Designing a minibinder for a CYTH domain-containing protein from Tenacibaculum

The site on this Tenacibaculum CYTH domain-containing protein posed a problem of charge. It is rich in aspartate and glutamate, many of them in loops, with some lysines among them and little hydrophobic surface. Such groups are well solvated, so a binder has to compensate for the water it displaces. All structures and binding effects described here were computed, and none was measured.

Target sequence: MRIENYKIADWEVLETGVFLDENEGWILIKSIPSDYQLDGFKLLNKNHIVEISKVENSSVIQKVIELKEIKVQNPNDFKFDNTIEILKRLEAKYGCFEFQDEVEEELFYGTLGEYDDKSFSIDFIKSDGTIDLDFDEVFEMKDIRTISFESNYFNSISLLYNHCKKNRK

Starting binder, 75 residues: SSDEEELIARTEYIADVARDVMDVASDNYYAALRRYRANGGNEEDARELARREVEYDAAKQVFRKAWRDNMEARR

This is the structural model for those sequences.
Amino acid sequence: MRIENYKIADWEVLETGVFLDENEGWILIKSIPSDYQLDGFKLLNKNHIVEISKVENSSVIQKVIELKEIKVQNPNDFKFDNTIEILKRLEAKYGCFEFQDEVEEELFYGTLGEYDDKSFSIDFIKSDGTIDLDFDEVFEMKDIRTISFESNYFNSISLLYNHCKKNRK
Amino acid sequence: SSDEEELIARTEYIADVARDVMDVASDNYYAALRRYRANGGNEEDARELARREVEYDAAKQVFRKAWRDNMEARR
């Protein structure tokens, strides 16, 4: 089991997780947001990773995972692709997606808006599951640092959004 | 109408020009990022990366405005 720290350029907090898979553009991890808590999957854009290092207590973390009988496996039906196709598949599966762009502290939840081969917009989902009608940001696909899914927070936003969507007639 | 078609074409041209400027700034930023990564994050490369990031952010703001104007023209 490979438990690693990933340094994203200019970000303060290291991304920690169990390495699952990679292609030429992305690393897929099972996220470890705190020492003994596994929470969701995260794609890390390789172009923005400036260092990969060993986790000092990785053997202890692995022992806890084993003692808790947690199976660390690739997410069901996940396939690497370009950014837009990944976002489309996540939207189809969960009703929405989550990504981080330039600013570490900003989590963007949404559904896909307008796009072309390099740029896209979203319908932004607020923390209460409702759409922010004034949101007008345009993102460049190559600038996306992370795409996350199936964390406890992600699942909560997805649940709220799908409930709110169902009740908006 | 031909007026609507002309607005779409004009805003599309402006967005294309802004994208070309942004693409140059993007190439410069990502070249600086690759160098920073390859050299282990030294201070000289970090300053260059920060400078290129400012330039790229400025070009992105211009492109974002132009892109939205074109989308609104198409409605």

The binder met the target with two helices. Each design made one change to the baseline, the best binder up to that point, and was compared with it. Changes always refer to binder residues.

R19F, in the first helix, was predicted to weaken binding greatly. The arginine had formed a salt bridge with target D116 and a hydrogen bond to target S119. Phenylalanine can make neither, which may explain the loss, although the variant could not be placed reliably enough to read its contacts. R19 stayed.

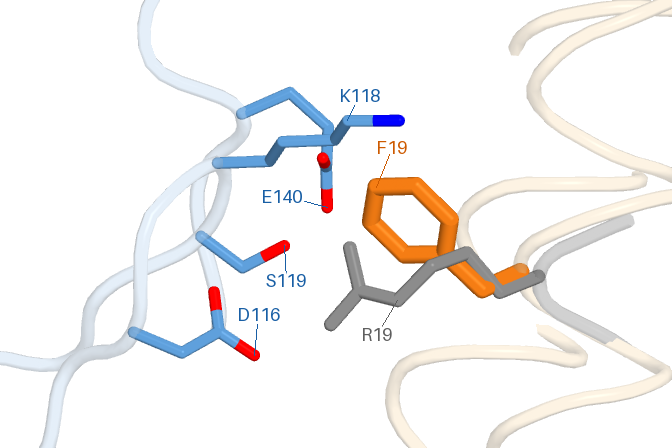
R19F is laid onto the earlier pose beside target D116, K118, S119 and E140, with the old side chain gray, the new one orange and target residues blue. Dashes in these pictures mark polar contacts in a single prediction; the text counts only contacts that most of the models share.

F63K, in the second helix, left predicted affinity about the same. The phenylalanine had only grazed target S119 and E140, whereas lysine hydrogen-bonded to the first and formed a salt bridge with the second. Meanwhile binder R19 lost its bond to S119 and paired with target D117. The polar contacts may have been redistributed without net benefit, and the change was not kept.

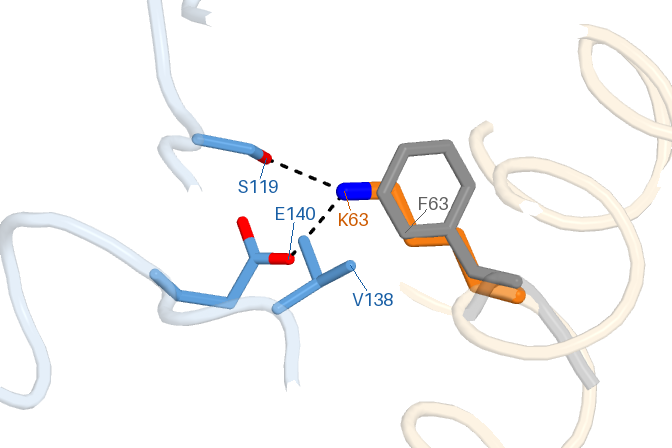
F63K is shown with target S119, V138 and E140.

Y36F made no appreciable difference to predicted binding. Both rings rested against target V50 from the first helix, suggesting that the tyrosine hydroxyl contributed little. The baseline was unchanged.

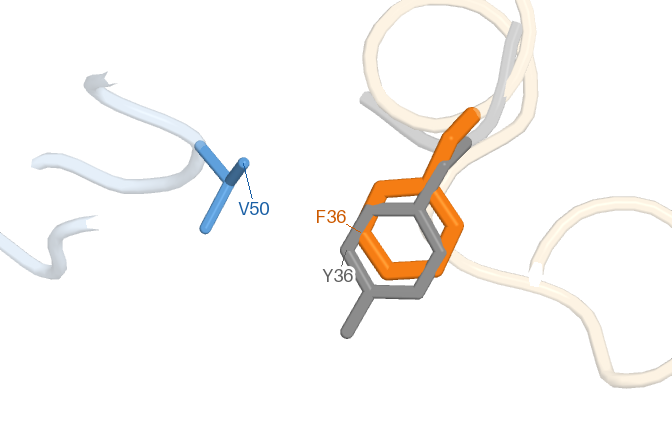
Y36F appears beside target V50.

With L33F, predicted affinity decreased. Leucine had lain against target H48, and the larger ring also reached A9 and V50. Several contacts formed elsewhere, but binder Y36 lost V50, Y29 lost its hydrogen bond to target R145, and R37 exchanged one backbone partner for another. The extra bulk probably displaced its neighbors in the first helix, and leucine was retained.

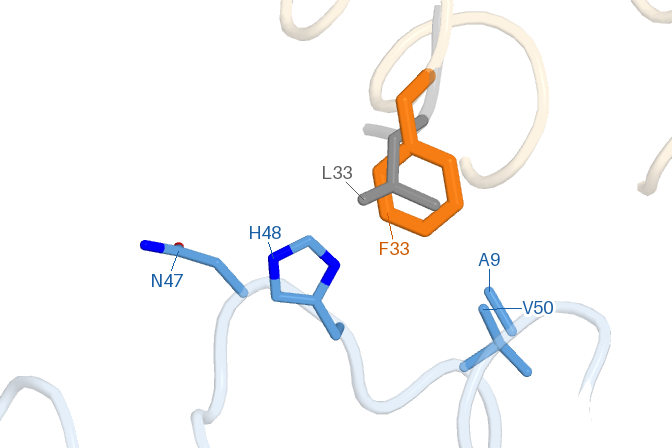
L33F is drawn with target A9, N47, H48 and V50.

F63M had essentially no effect on predicted affinity. Methionine brushed target E140, much as the ring had brushed E140 and S119. Binder R19 gained a salt bridge to E140 while M71 lost contact with target E114, and the change was set aside.

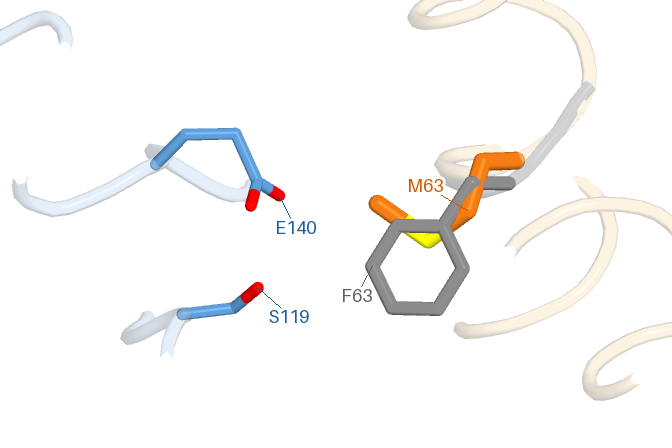
F63M is shown near target S119 and E140.

E53M was predicted to leave binding much as it was. This glutamate in the second helix had sat near the like charges of target D10 and E102, and methionine replaced that pairing with a contact against E102. Removing the apparent repulsion brought no benefit, perhaps because water already screened it. E53 remained.

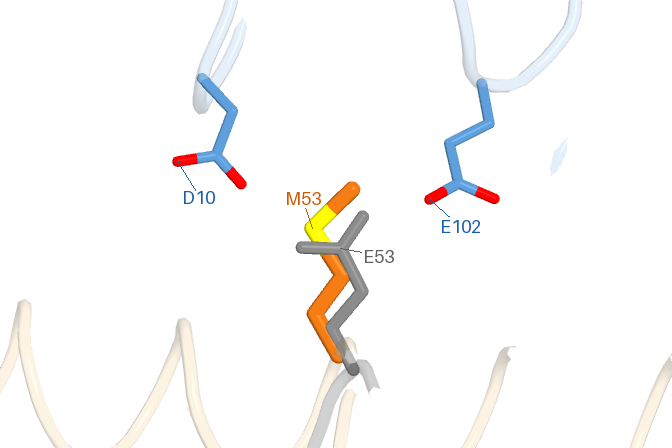
E53M is drawn with target D10 and E102.

Predicted affinity also held steady with Y30F. The tyrosine, in the first helix, had hydrogen-bonded to target H48, D143 and the backbone of K142. Phenylalanine gave up those bonds but still lay against H48 and K142, so the ring may have mattered more than the hydroxyl. The baseline kept its tyrosine.

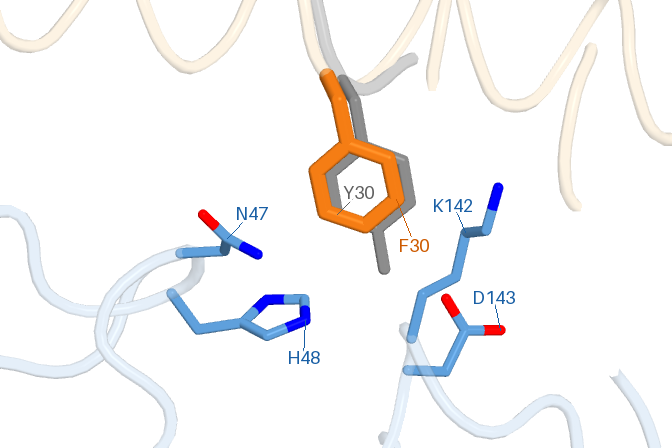
Y30F appears with target N47, H48, K142 and D143.

R68I, late in the second helix, was predicted to strengthen binding. Arginine had both pressed against target D136 and formed a salt bridge with it, and isoleucine preserved only the close contact. The contacts alone do not explain the gain. Possibly an exposed ion pair was worth little, and a compact side chain lost less freedom on binding. This design became the baseline.

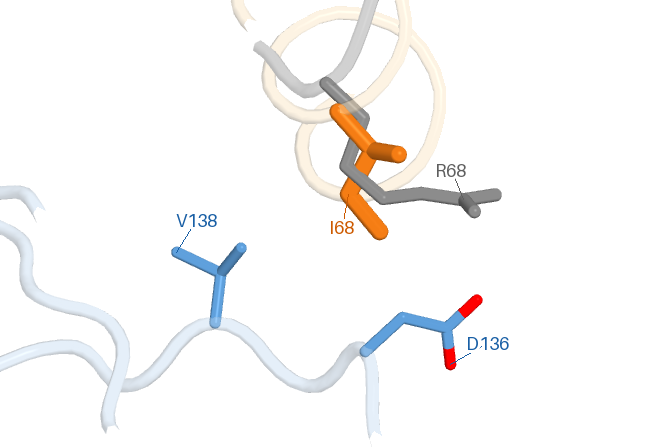
R68I is shown beside target D136 and V138.

On that baseline, F63Y produced no clear change in predicted binding. The old ring had skimmed target S119, V138 and E140, and the new one skimmed D116, S119 and E140 without forming a hydrogen bond. Binder R19 again traded its bond to S119 for a salt bridge with target D117. The change was dropped.

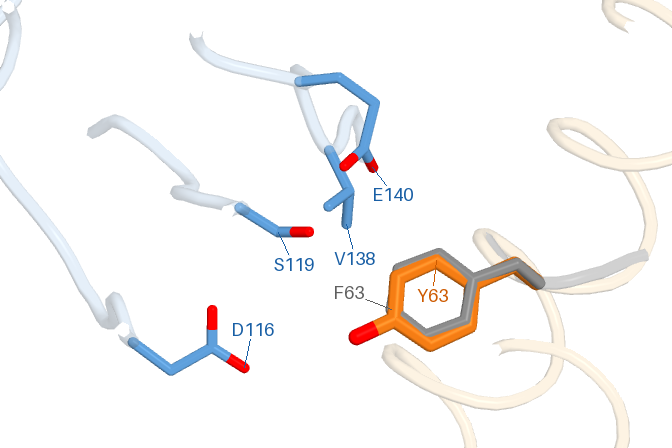
F63Y is drawn with target D116, S119, V138 and E140.

R19N caused a large decrease in predicted affinity. The links to target D116 and S119 disappeared, and the binder moved to a pose in which asparagine hydrogen-bonded to target E85 and K88. A short, neutral side chain apparently could not hold the acidic loop, so arginine was retained.

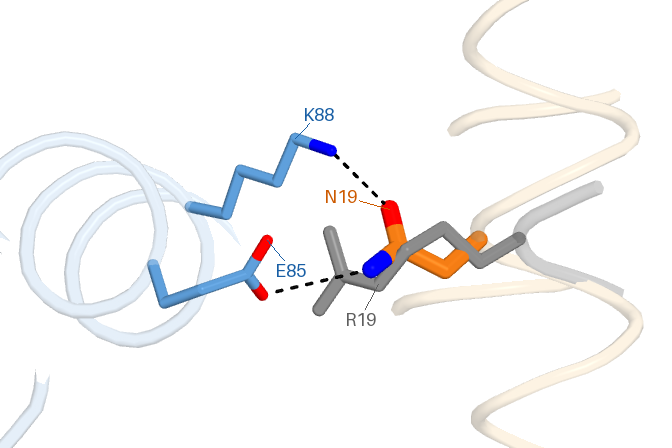
R19N is shown with target E85 and K88, the old binder laid onto the new pose.

W67R was predicted to weaken binding severely. From the second helix, the tryptophan had covered target E114, S121 and V138. Arginine kept V138 and hydrogen-bonded to the backbone of D136, but binder R64 lost its contact with V138 and M71 lost E114. Even among acidic residues, a positive charge seemed a poor substitute for a broad ring. W67 stayed.

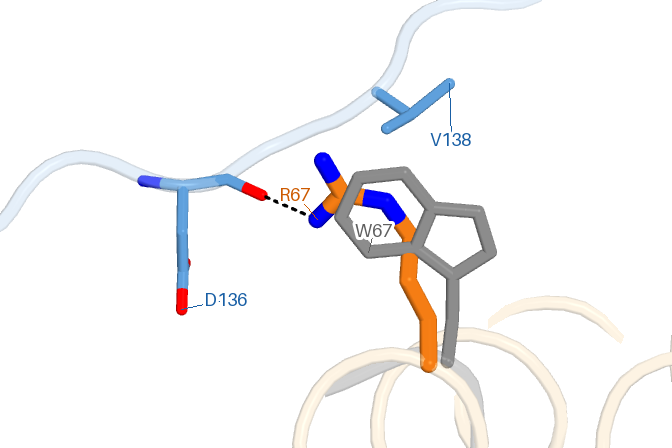
W67R is shown with target D136 and V138, the old binder laid onto the new pose.

F63M, now tested alongside I68, decreased predicted affinity. Methionine kept the faint contacts with target S119 and E140 but lost the one with V138. That small difference hardly explains the outcome, and the same change had been neutral earlier, so its effect may depend on the surrounding design. It was not carried forward.

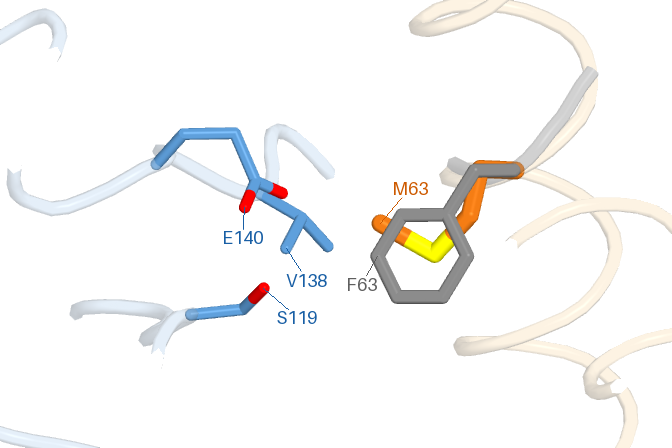
F63M appears with target S119, V138 and E140.

Predicted affinity fell sharply with R19Q. Glutamine lay against target E140 and hydrogen-bonded to it, but the contacts with D116 and S119 were gone and the pose shifted. Aromatic, short polar and longer polar replacements had now all fared badly, suggesting a need for arginine's charge, its reach or both. The baseline stood.

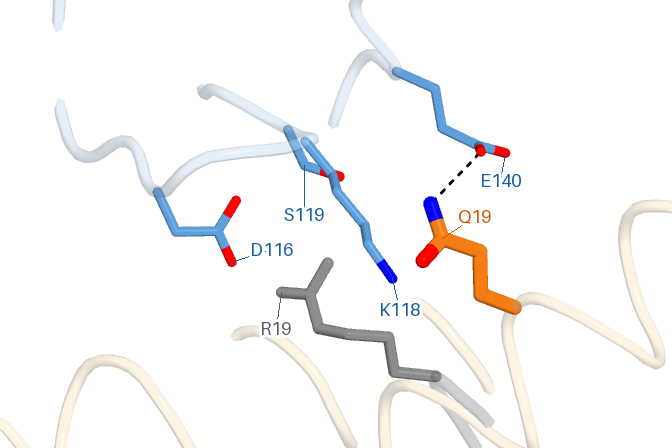
R19Q is drawn with target D116, K118, S119 and E140.

W67F was predicted to weaken binding, though less drastically than W67R. The smaller ring still met target E114 and V138 but no longer reached S121. Both replacements had lost S121, and arginine had lost E114 as well, consistent with a patch that favors broad aromatic coverage. Tryptophan was kept.

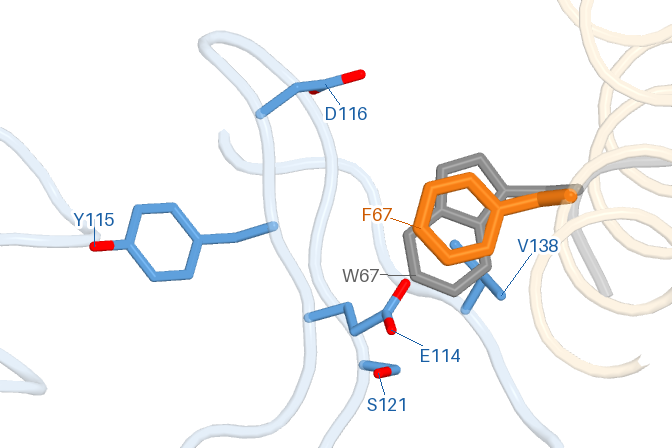
W67F is shown among target E114, Y115, D116, S121 and V138.

S26K, in the first helix, increased predicted affinity. Serine had made only glancing contact with target K142. Lysine reached far enough to form a salt bridge with target D143, and binder Y56 came to rest against target E102. These gains probably outweighed the placement of a positive charge near K142. The design, carrying both S26K and R68I, became the baseline.

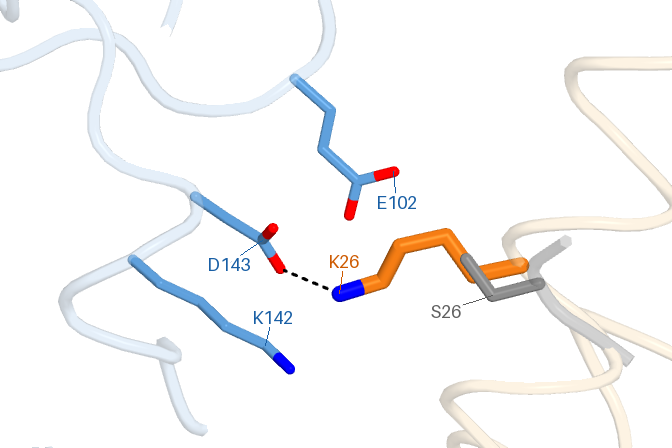
S26K is shown with target E102, K142 and D143, the old binder laid onto the new pose.

R47E left predicted binding essentially unchanged. Neither side chain at this position in the second helix had any lasting contact with the target, which plausibly explains why reversing the charge did so little. It was not adopted.

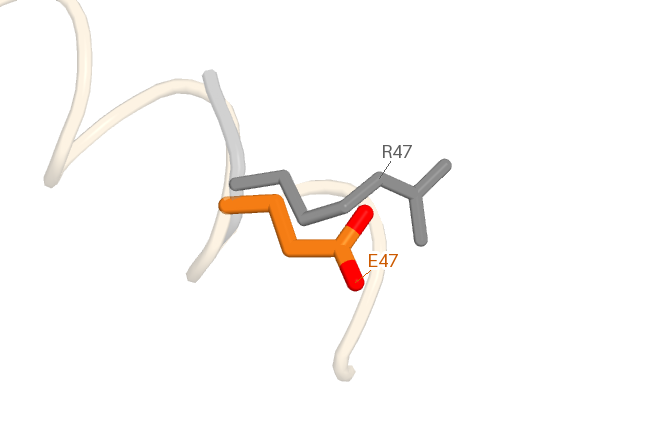
R47E is shown with no target residue close enough to be drawn.

D23N was predicted to make little difference to binding. In this baseline, the aspartate in the first helix formed a salt bridge with target K142, and asparagine replaced it with a hydrogen bond to the same lysine. A neutral partner seemed to serve about as well, and D23 remained.

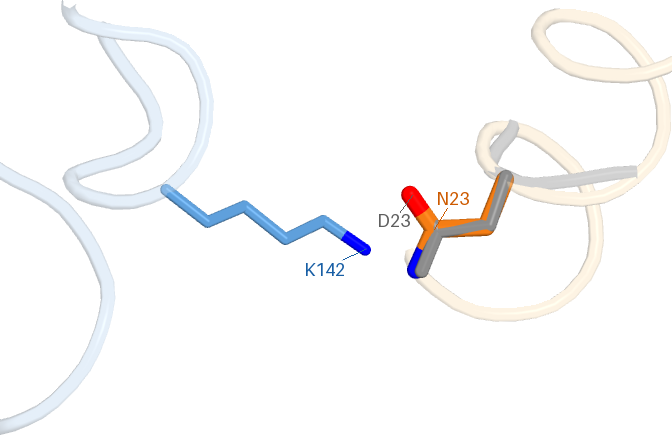
D23N appears beside target K142.

The best design overall combined R68I and S26K. Its predicted affinity was much higher than that of the start, and its interface was modelled with confidence.

Final sequence: SSDEEELIARTEYIADVARDVMDVAKDNYYAALRRYRANGGNEEDARELARREVEYDAAKQVFRKAWIDNMEARR

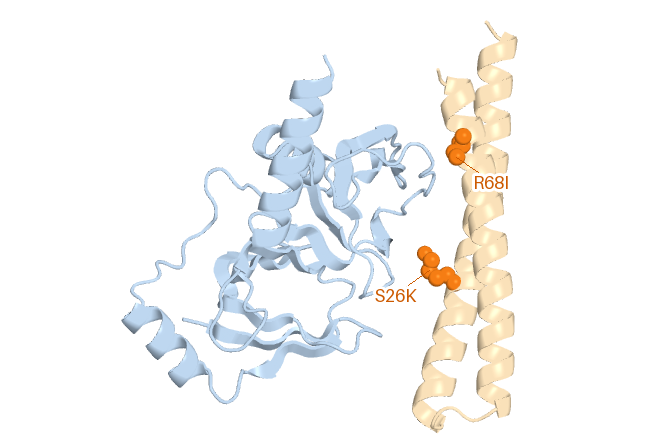
The whole final complex is shown with the target pale blue, the binder pale orange and the side chains that differ from the start as orange spheres.

Several unchanged residues had different partners in this complex. Binder R19 still bonded to target S119 but paired with E140 instead of D116, while W67 spread over target E114, Y115, D116, S119, F120, S121 and V138. Binder Y30 had moved from target H48 and K142 to D10 and E102, so explanations drawn from the starting pose deserve some caution.

For this target, the predictions favor a binder anchored by arginine at position 19, near target S119 and its acidic neighbors, and by tryptophan at 67, across the patch around target S121 and V138. They also favor lysine at 26 to reach target D143, and compact, nonpolar isoleucine at 68 against target D136. Binder positions 23, 30, 36, 47 and 53 tolerated the replacements tried, and nothing improved on phenylalanine at 63. The predictions argue against neutral residues at 19, a smaller ring or a charge at 67, and extra bulk at 33. They also caution against assuming that a new salt bridge will help on this acidic surface, where the value of a charge depended on its position.